# Fitting a minibinder to a PIN family protein

The surface this binder covers is a mostly helical patch on a putative PIN family toxin from Cyanobacteriota, with nonpolar side chains bordered by charged and polar ones.

The target sequence: MMSKLRVILDTNVLISGLLSRSSIPQQVFDYVISSAILLMSEPTNAELERVLAKPKFDKYISLERRIKFFASITNRAELVAIDSSIDICRDPNDNKFLDLAISGKSDYIITGDNDLLVLHPFREVSILSPQDYLSLIHA

The starting binder, a minibinder of 91 residues: DLLEEALEEVFEELEELPEDLKGKGVFLFALLKFLRKFRAKNPNIPQEKLAKAFRVASEAFIAKFRENPDIDDIDELVDAGEEKVEEFLNQ

Here is the predicted structure of the unmutated complex.
């Protein structure tokens, strides 16, 4: 019997999964929600809320569907209190995912962002693309 | 999922409001912001209580809307909802 893995999906992976059915990001999202523990923090929730509120999505996904998506994450994710202050990313906005990974004892960060991917492995955390993660869980 | 059920009920109530209300988008943005802020303030709240608190906030939003159909201040709605939820949680 194995404990569930602890997984972070960056904001763009979450948005890509919402926008594109049967996409690799959507398959990763579905797997994580059903078979792993999705981690969020207040800073990553705040970023998701800001992105979901952007008008550019109005023509692709209704605001009601974006709110339902946020509510499902709010209900299902473990909200981790941040107790670190990591400052190593080239883009400082990405440091919040490293803080979450350390404070939440994450196994994975799933991201398409090269500024995060180049840090793999980060301590005991694996940083993988959605495609590489999906290949791993299908093995 | 009790929160998803509460959300569907709110969307049904919103659809029953007059179709030409200018503030429907403001209502929805307020709802999104409220969900984030409320969960941040209440990280360990049981799902049943979260869903009830959400319904309380939504009724406050609707009351503000009926009072002022042209409301365009997201934070005015969020503040009204948070005030009513604080009263609910302190009972």

Nothing here has been assayed; every structure and every effect on binding is a model's prediction. Each variant is made from the current lead, initially the starting binder, and compared with it.

## The nonpolar center

Suppose F11Q is introduced into the binder's first helix, where F11 rests on target E64, I67 and K68. What happens to binding? It probably weakens sharply, and no reliable pose emerges. Glutamine is likely a poor substitute for a ring covering I67 and the carbon stems of its charged neighbors.

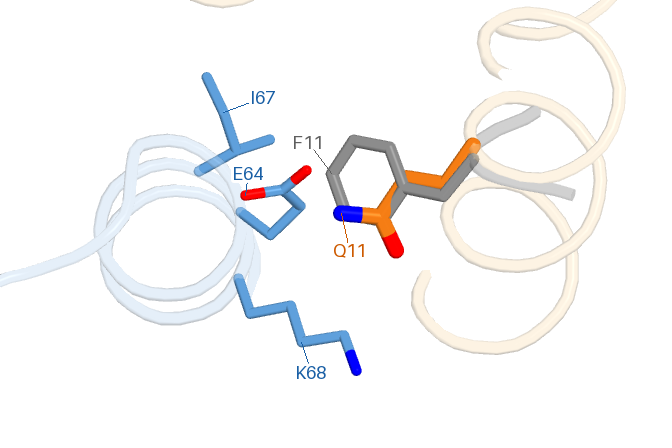
F11Q beside target E64, I67 and K68, with the old side chain gray, the new orange and the target's residues blue. Each close-up shows one of several predicted models, with close polar atoms joined by dashes; only those that persist from model to model count as bonds in the text.

L32, on the binder's second helix, lies against target E49, A53, I67 and F70. How does L32R stack up against the current lead? Far behind in predicted binding, with no trustworthy placement. Despite the nearby glutamate, arginine probably brings charge into a largely greasy hollow.

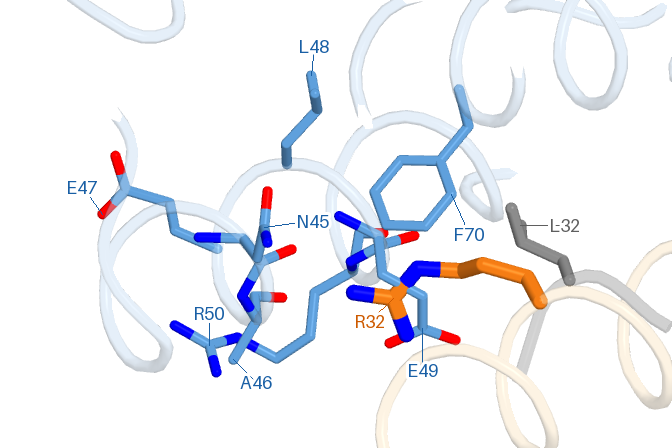
L32R laid onto the earlier pose, with target residues including E49 and F70.

Neighboring L31 has no steady hold on the target. Does L31Q leave the target bound more firmly? No, far less firmly in the prediction, which cannot settle on a pose. Contacts do not explain this; the leucine may support the binder's own fold.

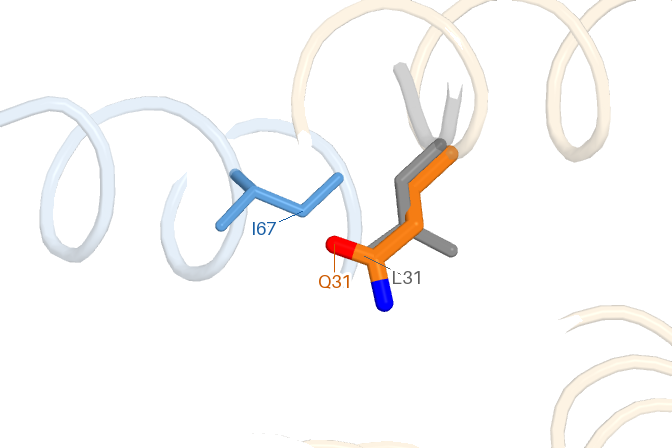
L31Q near target I67.

Could F29L, at a second-helix residue touching target A53 and L63, weaken the interaction? Unlikely; it should strengthen it greatly, and this variant becomes the current lead. Leucine keeps the same partners, so perhaps its smaller, branched shape simply fits them better.

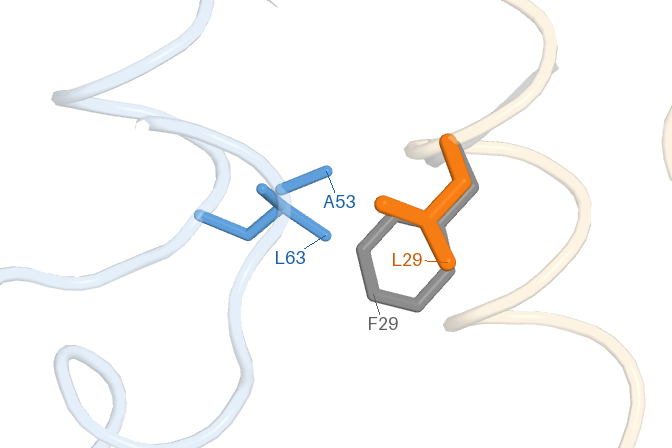
F29L with target A53 and L63.

## The flanks of the first two helices

What is the call on D1T, L35R and A40Y together: keep, cut or indifferent? Binder D1 hydrogen-bonds to target N75, L35 covers F70, A71 and T74, and A40 touches E42. Cut; predicted binding falls steeply and the pose becomes uncertain. Burying a charge at 35 is a plausible cause, but no mutation is isolated.

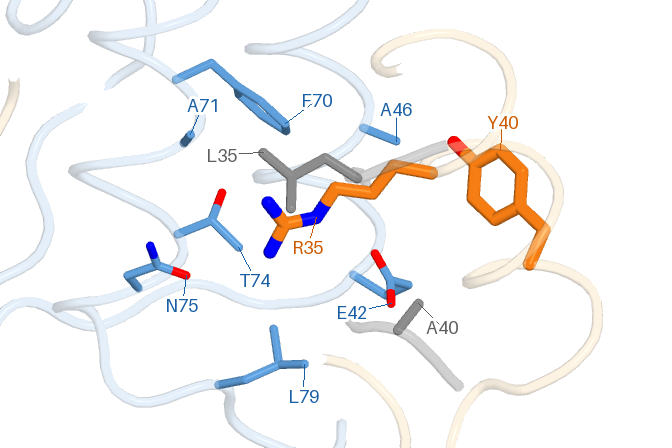
L35R and A40Y with target residues including E42, F70, A71 and T74.

Suppose E8A, L28A and L35M arrive together. Binder E8 forms a salt bridge with target K68, L28 meets L63, E64 and I67, and L35 covers F70, A71 and T74. What follows? Binding probably weakens a great deal. A8 loses the bridge, A28 retains only L63, M35 trades T74 for I67, and binder F11 slips off K68. These losses may add up.

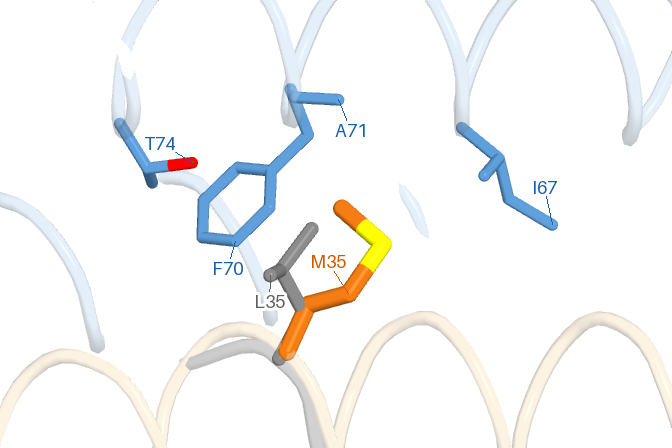
L35M with target I67, F70, A71 and T74.

Binder R36 makes salt bridges with target E42 and E49 and leans on N45, A46 and F70. How does R36Y compare with the current lead? Its computed binding is far behind. Tyrosine hydrogen-bonds to the backbone of target S41 and E42 and reaches T74 and L79, while binder L28 and L29 lose contacts. The rigid ring may disturb how the helix sits.

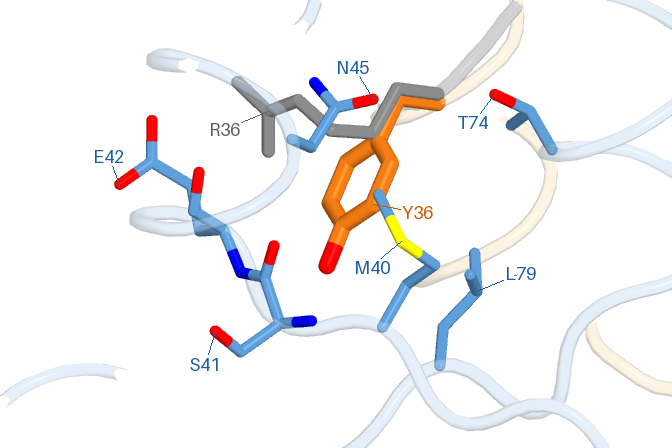
R36Y with the old binder laid onto the new pose, beside target residues including S41, E42 and L79.

At the binder's tip, D1 hydrogen-bonds to target N75. Would D1N hold the target more firmly? No, about as firmly in the model, so the current lead stays. Asparagine only grazes N75, suggesting that this bond contributes little.

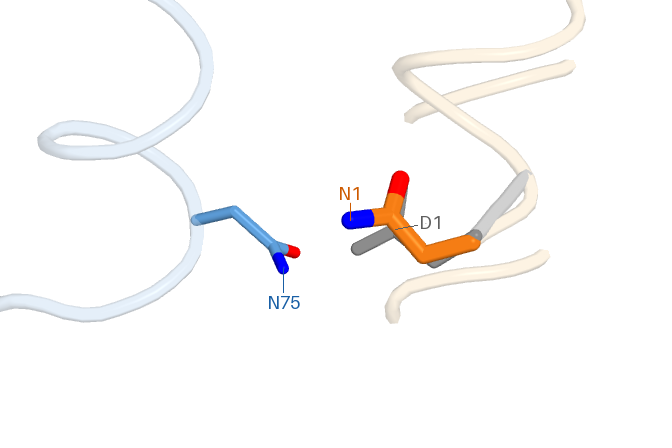
D1N with target N75.

## Along the second helix

In the current lead, binder L31 just brushes target I67. Could L31I weaken the interaction? Unlikely; it is predicted to strengthen it, and the mutation is carried forward. Isoleucine settles against I67, although binder L35 loses A71 and T74. Given the glutamine result, this position seems to need nonpolar character, with shape refining the fit.

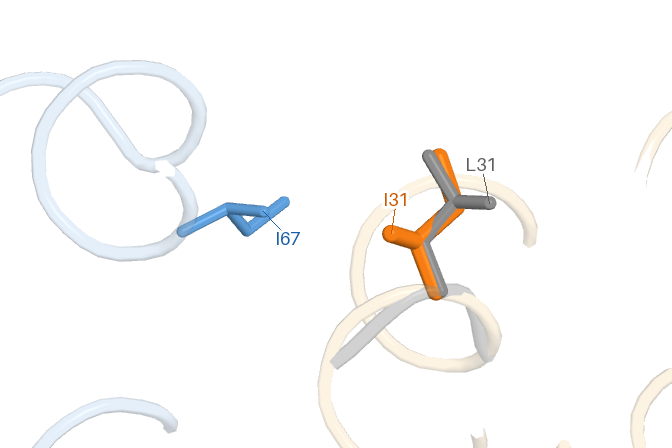
L31I with target I67.

Binder K33 scarcely reaches target E49. Do we keep K33R, cut it, or shrug? Cut; modelled binding is much worse. Arginine does form a salt bridge with E49, but binder E8 and F11 lose packing against target K68, and D1 loses its bond to N75. The new pairing may come at the expense of fit elsewhere.

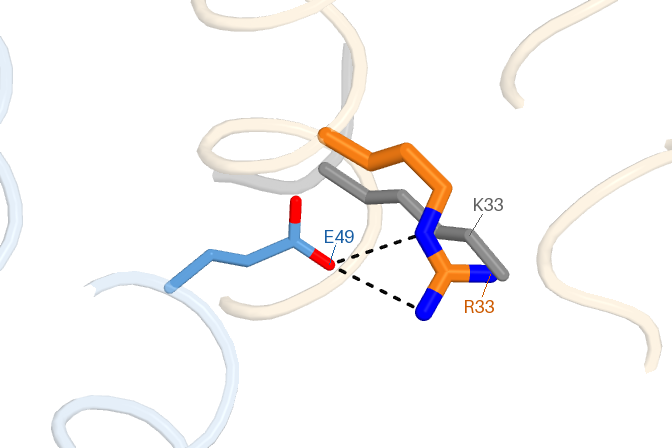
K33R with target E49.

Suppose K33R comes with R36Y and L50F. Binder K33 grazes target E49, R36 bridges to E42 and lies on N45, A46, E49 and F70, and third-helix L50 grazes T74. What happens? Binding is expected to weaken greatly. R33 pairs with E49, Y36 meets the backbone of E42, and F50 hardly touches N75. The pose shifts, bringing binder E8 near the like-charged target E64. The first two mutations each fare badly alone, so either could contribute.

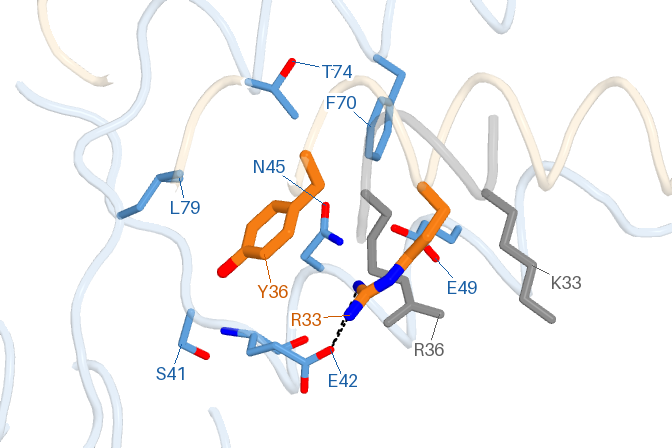
R36Y and K33R with target residues including E42, E49 and F70.

## Around target E64 and I67

How does the combination L7F, F11Y and E83I stack up? Binder L7 touches target I67, F11 spans E64, I67 and K68, and fourth-helix E83 has no steady contact. It falls behind in predicted binding. F7 now spans those three residues, Y11 keeps only E64, and I83 stays uninvolved. The new ring at 7 may crowd its neighbor, though the effects cannot be separated.

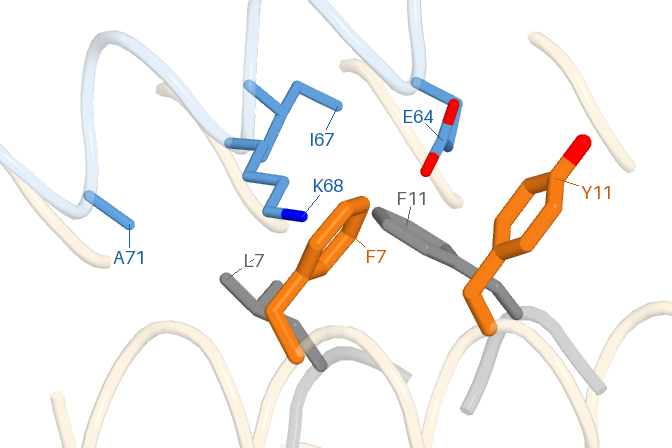
L7F and F11Y with target E64, I67, K68 and A71.

Do F11H, L35V and L50Y together give a firmer hold? Binder F11 covers target E64, I67 and K68, L35 rests on F70, and L50 skims T74. No, the predicted hold is far looser, with no dependable pose. A more polar ring at 11 is a suspect, recalling F11Q, but the other mutations may share the blame.

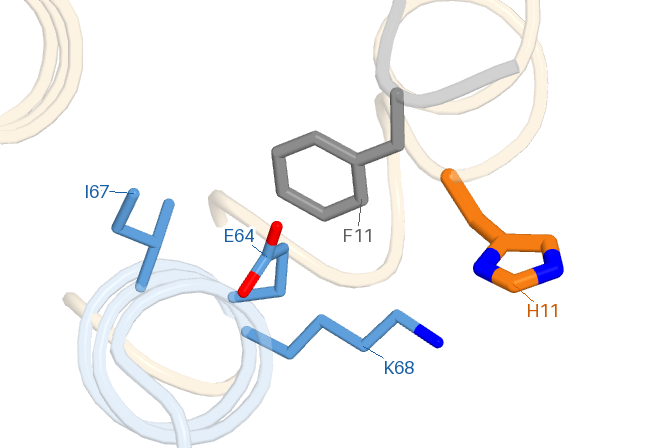
F11H laid onto the earlier pose, with target E64, I67 and K68.

Could L28K, K33R and L50F together weaken the interaction? Binder L28 lies on target L63, E64 and I67, while K33 and L50 only graze E49 and T74, respectively. Unlikely; the trio should strengthen it, and becomes the current lead. K28 keeps leucine's partners and adds a salt bridge to E64, R33 bridges to E49, and F50 packs against T74, though binder L7 and I31 leave I67. Lysine plausibly offers both a greasy stem and a matching charge. Still, no single mutation earns the credit, and K33R's earlier showing suggests that context matters.

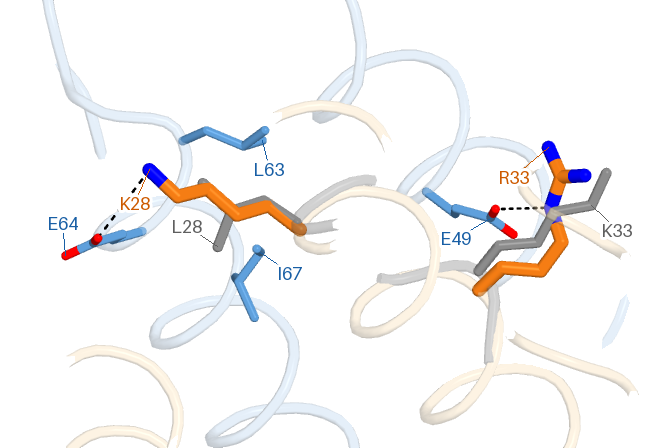
L28K and K33R with target E49, L63, E64 and I67.

Binder F11 still covers target E64, I67 and K68. Is F11N one to keep, cut or shrug at? Cut; computed binding drops steeply. Asparagine hydrogen-bonds to E64 but leaves I67 and K68, and binder E8 loses its salt bridge to K68. A polar bond apparently cannot replace the ring's broad coverage.

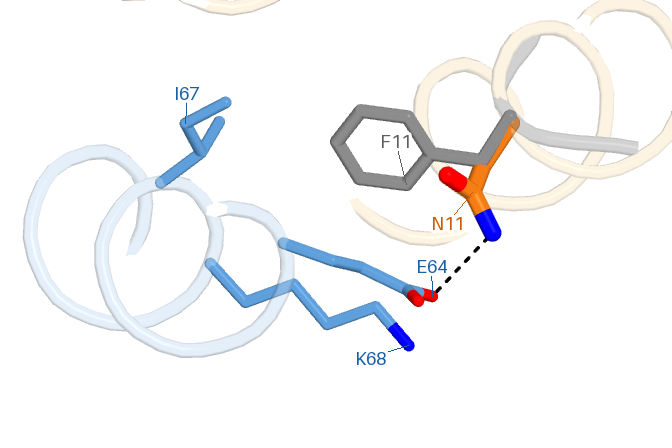
F11N with target E64, I67 and K68.

## The charged and polar rim

Suppose R36G removes the binder side chain that bridges to target E42 and E49 and lies on N45, A46 and F70. What happens to binding? Probably little change, and the current lead stands. Glycine only brushes N45, E49 and F70, so arginine's bridges seem dispensable here, perhaps because binder R33 also serves E49. Tyrosine's trouble may therefore lie in its bulk more than in the missing charge.

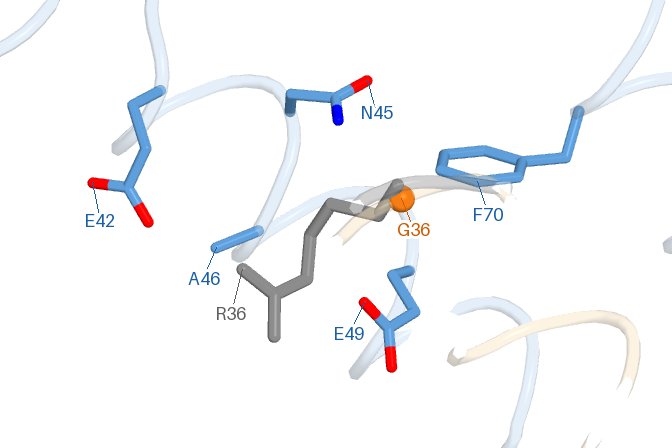
R36G with target E42, N45, A46, E49 and F70.

Binder L7 touches target K68, K28 bridges to E64 while covering L63 and I67, and third-helix Q47 hydrogen-bonds to the backbone of N75. How do L7D, K28R and Q47H together compare with the current lead? Far behind in predicted binding, with no convincing pose. Aspartate may be unwelcome in a nonpolar seat, even near a lysine, but its effect is not isolated.

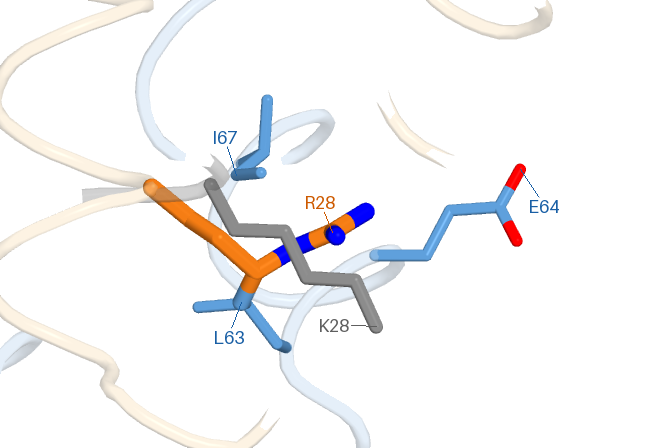
K28R with target L63, E64 and I67.

## What the target asks of a binder

The best design overall carries L28K, F29L, L31I, K33R and L50F. Its modelled interface is confident, and it is predicted to bind far better than the starting binder.

Its sequence: DLLEEALEEVFEELEELPEDLKGKGVFKLAILRFLRKFRAKNPNIPQEKFAKAFRVASEAFIAKFRENPDIDDIDELVDAGEEKVEEFLNQ

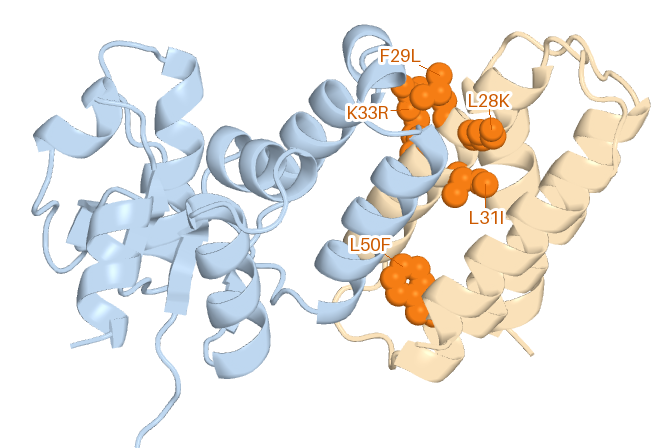
The final complex, with the target pale blue, the binder pale orange and side chains that differ from the start as orange spheres.

The predictions favor a nonpolar center: binder F11 over target E64, I67 and K68, L32 against A53, I67 and F70, and leucine rather than phenylalanine at 29, facing A53 and L63. Binder position 31 does best with isoleucine, even without lasting target contact. Leucines at 7 and 35 appear worth retaining, though they are only changed in combinations.

Around that center, the predictions favor binder K28 by target E64, R33 by E49 and F50 on T74, taken as a set. Binder E8 pairs with target K68, while R39 and Q47 bond to the backbone from T74 to A77, but their separate value is untested. The bonds made by binder D1 and R36 look expendable.

What the predictions disfavor is a polar side chain at binder position 11 or 31, arginine at 32, tyrosine at 36, and R33 on its own. On this surface, a new salt bridge or hydrogen bond seems to help only when the surrounding fit survives.